The starting design is a nanobody (VHH) set against a bacterial ThiS family protein.

Target sequence: MPTVHFTANLQRHVACPTTTVEGATVGEVLAAVFDQNPRLRGYVLDEQGAVRKHMNVFVDGQQIRDRVGLGDAVTPASEIYVIQALSGG

Starting binder: QWQLVESGGGLVQAGGSLRLSCTASGFTHDIVLRAWYRQTAGNEREWVAFIDEEGGTIYAKSVKGRFTISRDNAKNTVYLQMNSLKPEDTAVYYCATSTYDPDEDEYDMYWGQGTPVTVSS

The two are predicted to dock like this:
């Protein structure tokens, strides 16, 4: 099962411990994560289902290419990292 | 003009240690992530470790417990302490930095030139 990690700065806003979920694409993996943790969805995705501009998602150390369709491939051994950059308010 | 300057690579015996350094300068946007990657010939770059702006660290499974990423913000420098080195750790190690541009609402990723590490058996 792919493993999903979150940076510490995101965890200041919502509990999002490292978890393992099923999925063959980034979209499937994130949907499974949000099923377990519904409050997290709005921090990661916008109203159109795209990754928010201040969020960065990596699969096995590479930035995803499809921020809208979330179609990037994921394997059972994949490590996925969700990173929030904080900008001044 | 921005720079990422890596140092500390070299030849070391299996079981030994090295400390890599990467000093950043000239970035106009906030640095939000510092990272180490590595690459062997004919393969894609492999992620090694991340450290975020809060000091949170994440490691690849292959190095967890052996490598430590750290930073010195006063020197604008990120380190990779590599202990209990194995021949399979032989690679070119790249410093990487992610920045966030709030005016364009964009993330950019920047790479150093790489520093070679050879672990002999």
């Amino acid at each position: 099962m792919p493993t999903v990690h979150f940076t510490a700065n995101l965890q200041r806003h919502v509990a999002c411990p490292t978890t393992t979920v099923e999925g063959a694409t980034v979209g499937e993996v994130l949907a499974a994560v949000f099923d377990q943790n519904p409050r997290l969805r709005g921090y990661v995705l916008d109203e159109q289902g795209a990754v928010r501009k201040h969020m960065n998602v990596f699969v096995d150390g590479q930035q995803i290419r499809d921020r809208v369709g979330l179609g990037d491939a994921v394997t059972p051994a994949s490590e996925i990292y969700v990173i929030q950059a904080l900008s001044g308010g | 003009q921005w720079q990422l300057v890596e140092s500390g690579g070299g030849l070391v015996q299996a079981g030994g240690s090295l400390r890599l350094s990467c000093t950043a300068s000239g970035f106009t946007h906030d640095i939000v992530l510092r990272a180490w990657y590595r690459q062997t010939a004919g393969n894609e770059r492999e992620w090694v470790a991340f450290i975020d702006e809060e000091g949170g660290t994440i490691y690849a499974k292959s190095v967890k417990g052996r490598f430590t990423i750290s930073r010195d913000n006063a020197k604008n420098t990120v380190y990779l302490q590599m202990n209990s080195l194995k021949p399979e750790d032989t690679a070119v190690y790249y410093c990487a930095t992610s920045t966030y541009d709030p005016d364009e609402d964009e993330y950019d990723m920047y790479w150093g030139q790489g520093t070679p590490v050879t672990v002999s058996s």

Numbering runs sequentially along each chain and follows no antibody scheme. The binder's L33 (CDR1), F50 (CDR2) and M109 (CDR3) gather around F58 on a target strand, while framework residues Y37 and W47 meet the target's G61. CDR2 extends toward the helix carrying target N9 and R12, and CDR3 lies against the loops carrying target H54 and A85. All structures and outcomes here are predictions, with no affinity measurements behind them. Each round makes substitutions in the template, the best binder so far.

## Round 1: position 107

Y to N at position 107 replaces a CDR3 ring that rests against target H54, M55, N56 and A85 and hydrogen-bonds to the backbone there. Predicted affinity is about the same, and the template stays. N107 only grazes the target, and several contacts elsewhere disappear, so the contacts do not explain this tolerance.

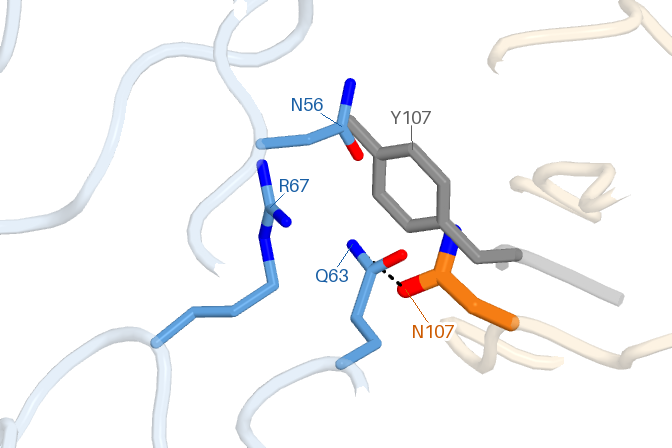
Y (gray) to N (orange) at position 107, with the old binder laid onto the new pose and target N56, Q63 and R67 in blue. Only one of the repeated predictions is pictured each time, with dashes for its possible hydrogen bonds; the text counts only contacts that most of the models share.

## Round 2: positions 58 and 105

I to D at position 58 comes with D to G at position 105. In CDR2, I58 touches target H5 and Y81; in CDR3, D105 touches target K53. The pair is expected to reduce affinity. No reliable pose emerges, and although a charge beside those rings may be costly, neither substitution is isolated.

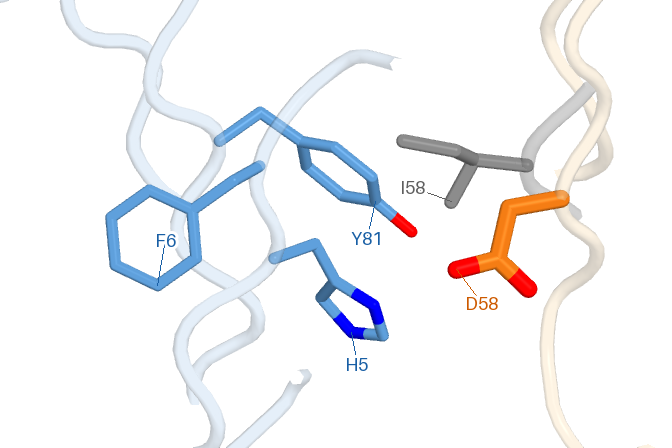
I to D at position 58, with target H5, F6 and Y81.

## Round 3: position 102

P to E at position 102 alters a CDR3 residue with no lasting target contact. The result is a predicted gain, and E102 enters the template. The glutamate finds no steady partner either, so contacts offer no explanation. Removing proline may let the loop settle more favorably.

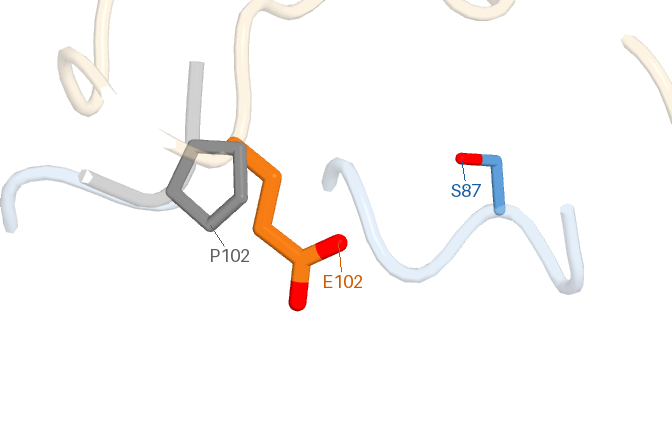
P to E at position 102, with target S87.

## Round 4: positions 30 and 54

D to Y at position 30 accompanies E to L at position 54. D30 in CDR1 brushes target S87 and G89, while E54 in CDR2 meets target A8 and N9 and forms a salt bridge with R12. Predicted affinity holds level, and neither is kept. Y30 reaches target L86 and L54 lies along the helix, so new packing may offset the lost bridge.

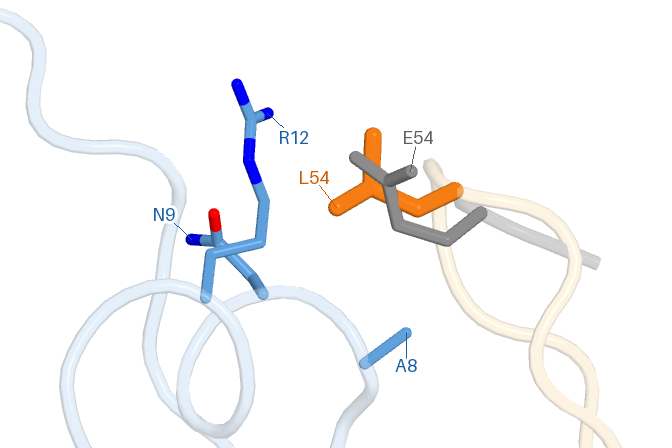
E to L at position 54, with target A8, N9 and R12.

## Round 5: position 100

Y to R at position 100 exchanges a CDR3 ring lying against target H54 and A85. This brings a predicted loss. The arginine holds no steady contact, and the pose shifts, rearranging CDR2 and framework contacts. A flexible, charged chain probably replaces the flat ring poorly.

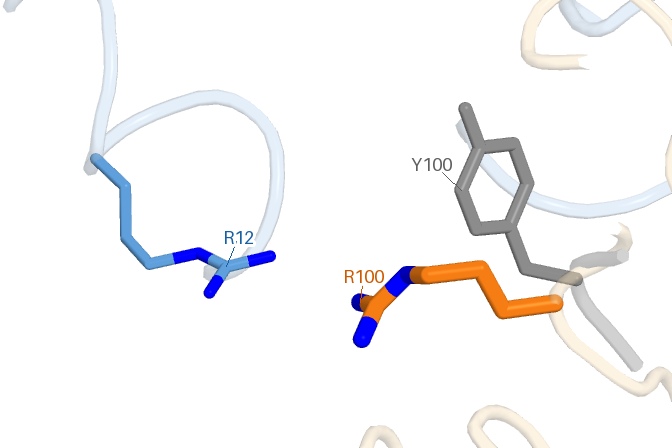
Y to R at position 100, with target R12 and the old binder laid onto the new pose.

## Round 6: positions 105 and 107

D to G at position 105 and Y to D at position 107 change the residues covering target K53 through N56, plus A85. Affinity is expected to fall. The variant cannot be placed with confidence. Charge at the ring's site or a looser loop could be responsible.

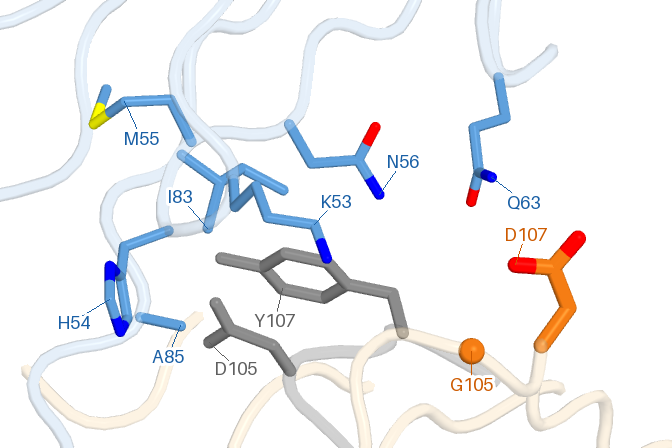
Y to D at position 107 and D to G at position 105, laid onto the template's pose near target K53 through N56 and A85.

## Round 7: position 58

I to S at position 58 shortens the side chain touching target H5 and Y81. The substitution is expected to reduce affinity, and the pose becomes uncertain. Together with round 2, this suggests that the two rings prefer a nonpolar neighbor.

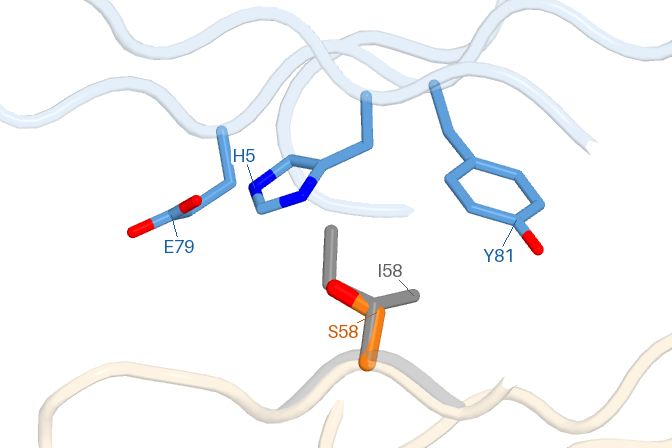
I to S at position 58, laid onto the template's pose near target H5, E79 and Y81.

## Round 8: position 54

E to I at position 54 removes the charge paired with target R12, beside A8 and N9. No appreciable change is predicted, and E54 stays. Isoleucine touches all three and also target L86. As in round 4, packing seems able to stand in for the salt bridge.

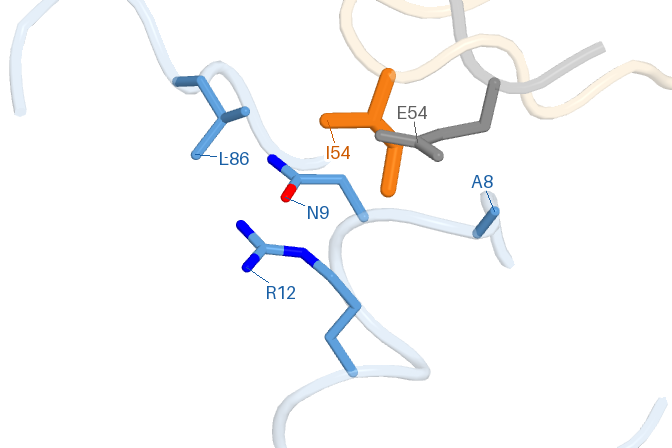
E to I at position 54, with target A8, N9, R12 and L86.

## Round 9: positions 52 and 100

D to S at position 52 joins Y to Q at position 100. D52 in CDR2 touches target T7 and hydrogen-bonds to Y81, while the binder's Y100 leans on target H54 and A85. A large predicted loss follows, with no dependable pose. Removing the carboxylate and the ring may each contribute.

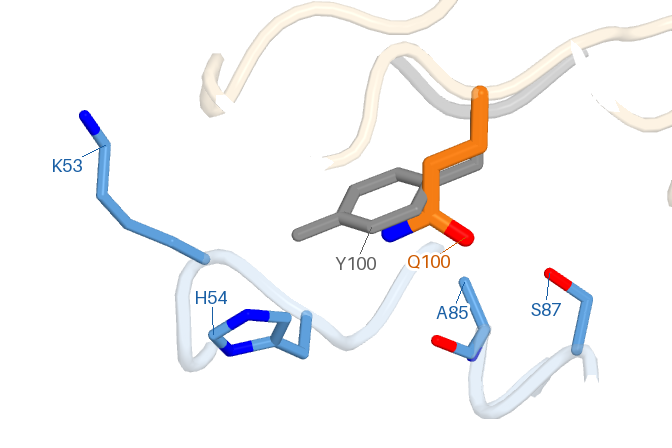
Y to Q at position 100, laid onto the template's pose near target H54 and A85.

## Round 10: position 52

D to G at position 52 deletes the side chain that meets target T7 and Y81. This alone is expected to reduce affinity sharply. The pose is unresolved, but a plausible cause is losing the acceptor for the target tyrosine's hydroxyl, perhaps compounded by a more flexible CDR2.

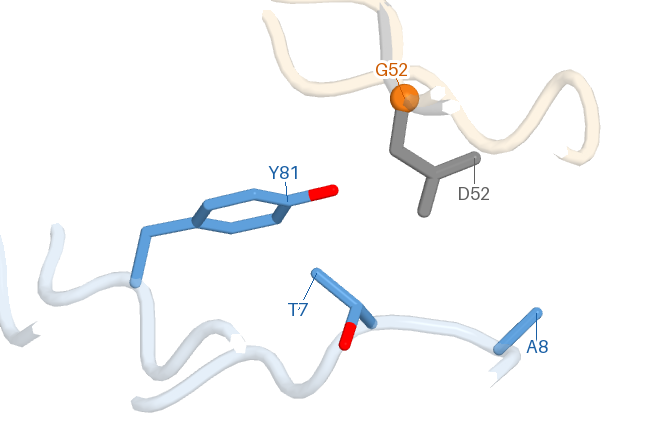
D to G at position 52, laid onto the template's pose near target T7, A8 and Y81.

## Round 11: positions 98 and 105

S to L at position 98 comes with D to E at position 105, both in CDR3. S98 has no regular partner, and D105 touches target K53. The pair is expected to enhance affinity greatly, and both enter the template.

L98 now presses against target F58, E105 keeps the contact with target K53, and E102 gains a hydrogen bond to the backbone of target G88. Fuller hydrophobic cover of the target's ring is a likely reason, though the two substitutions cannot be credited separately.

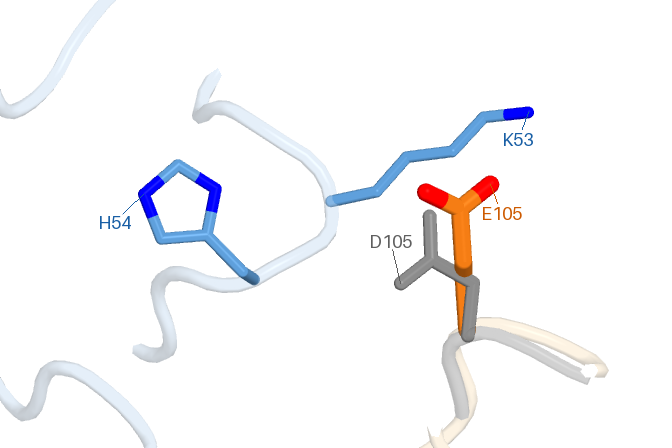
D to E at position 105, with target K53 and H54.

## Round 12: positions 53 and 102

E to K at position 53 is paired with E to N at position 102. E53 in CDR2 rests on target L86, and E102 bonds to the backbone of target G88. Predicted affinity barely moves, so the template stands. K53 skims target S87 and N102 skims target L86, suggesting that the original contacts are dispensable.

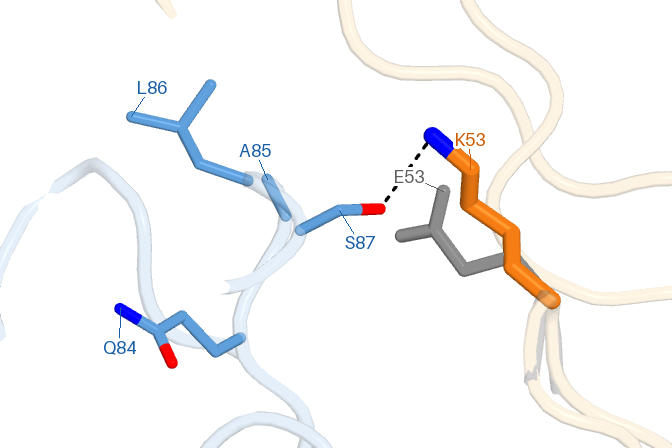
E to K at position 53, with target Q84 through S87.

## Round 13: positions 100 and 102

Y to N at position 100 and E to Q at position 102 alter the ring on target H54 and A85 and the partner of target G88. The predicted loss is large. N100 retains only target A85, Q102 makes glancing contacts, and D52 loses its bond to target Y81. Rounds 5 and 12 point toward the missing ring as the cause, without proving it.

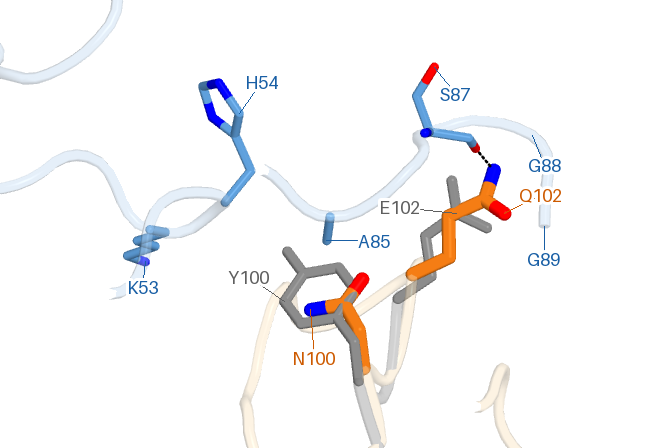
Y to N at position 100 and E to Q at position 102, with target H54, A85, S87 and G88.

## Round 14: position 53

E to R at position 53 reverses the charge beside target L86. The prediction is essentially neutral, and E53 remains. Arginine just reaches target A85 and S87, while E102 lets go of target G88. Charge at position 53 appears to matter little.

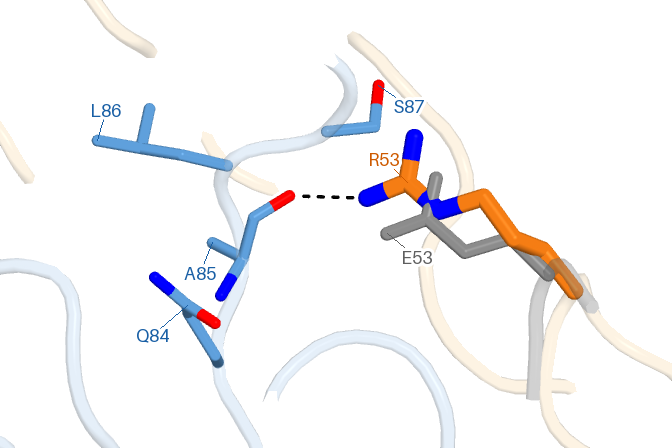
E to R at position 53, with target Q84 through S87.

## Round 15: position 50

F to S at position 50 replaces a CDR2 ring seated against target F58, G61 and Y81. Affinity is expected to drop steeply. Serine scarcely reaches target Y81, and the binder's L33 also parts from target F58. The small polar group probably leaves a gap in the hydrophobic center.

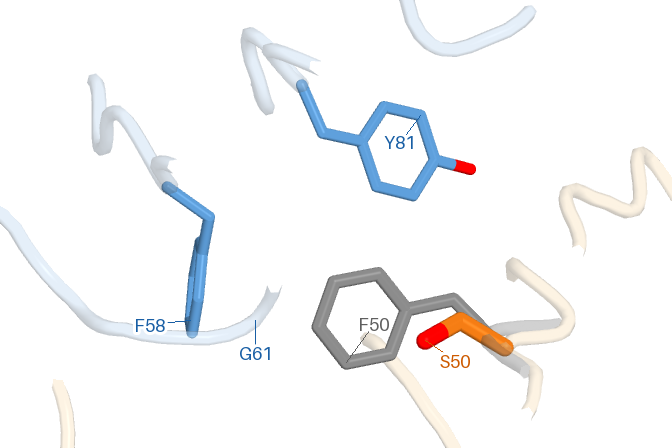
F to S at position 50, with target F58, G61 and Y81.

## Round 16: position 107

Y to F at position 107 removes the hydroxyl from a residue that hydrogen-bonds to the backbone of target H54 and A85. It is expected to enhance affinity, and F107 joins the template. The ring still covers target H54, M55, N56 and A85 without those bonds, and E102 switches its bond from target G88 to S87. The tyrosine's bonds may not have repaid the cost of stripping water from its hydroxyl.

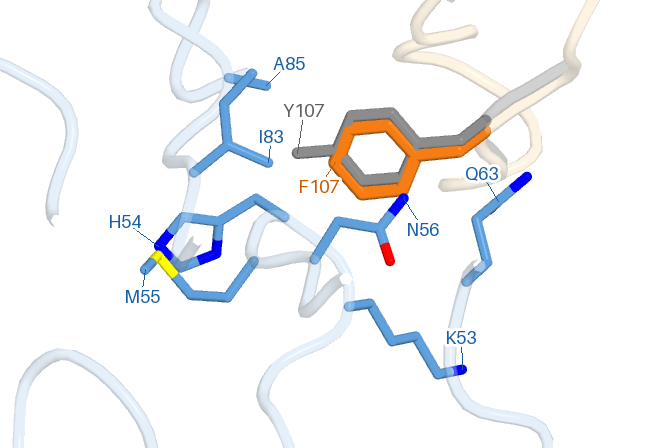
Y to F at position 107, with target H54, M55, N56 and A85.

## Round 17: positions 50 and 98

F to Y at position 50 accompanies L to V at position 98. Both old residues touch target F58, and F50 also meets target G61 and Y81. The outcome is a large predicted loss. Y50 keeps only target Y81, V98 hardly reaches target F58, and E102 loses its bond to target S87. Uncovering the target's phenylalanine is the likely cost, with each substitution's share unknown.

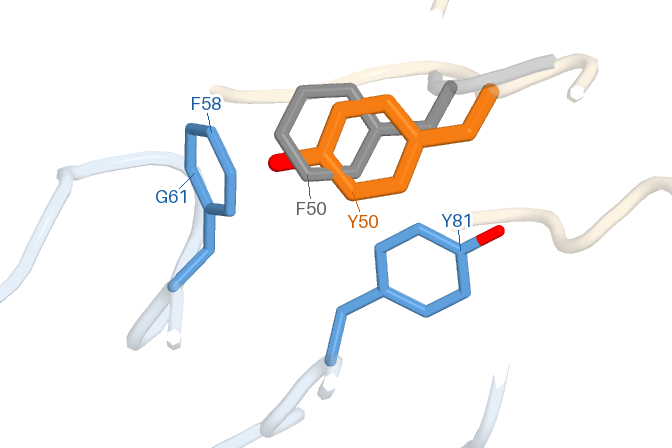
F to Y at position 50, with target F58, G61 and Y81.

## The final design and what the predictions favor

The best design is the template from round 16: QWQLVESGGGLVQAGGSLRLSCTASGFTHDIVLRAWYRQTAGNEREWVAFIDEEGGTIYAKSVKGRFTISRDNAKNTVYLQMNSLKPEDTAVYYCATLTYDEDEEEFDMYWGQGTPVTVSS

It carries S to L at position 98, P to E at position 102, D to E at position 105 and Y to F at position 107. Together they give a large predicted gain over the start, with a confidently modelled interface.

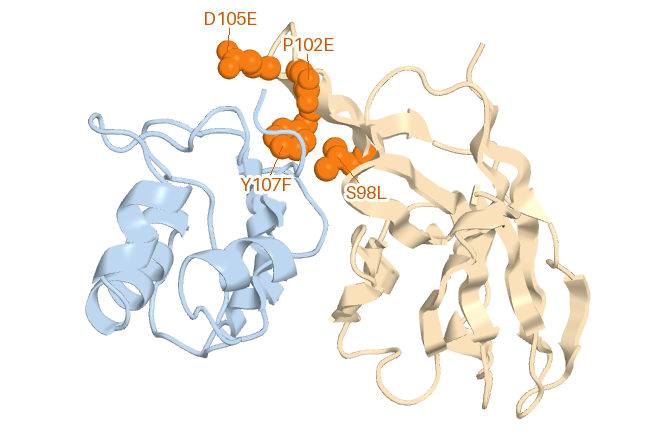
The final complex, with the target pale blue, the binder pale orange and the side chains that differ from the start as orange spheres.

The predictions favor hydrophobic cover over the target's F58, Y81 and I83. The binder supplies it with phenylalanine at 50, leucine at 98 and isoleucine at 58, supported by the untested L33 and M109. Aspartate at binder position 52 adds a hydrogen bond to target Y81.

Against target H54 and A85, the favored binder residues are tyrosine at 100 and phenylalanine at 107, although asparagine at 107 is tolerated in the starting design. At the binder's edges, glutamate is preferred to proline at 102, and an acidic residue at 105 plausibly suits target K53. Binder position 53 accepts either charge, and 54 accepts glutamate or a branched nonpolar chain.

The predictions argue against serine at binder positions 50 or 58, glycine at 52, and trading the ring at 100 for a polar or charged chain. They also disfavor tyrosine at 50 combined with valine at 98, and glycine at 105 combined with aspartate at 58 or 107.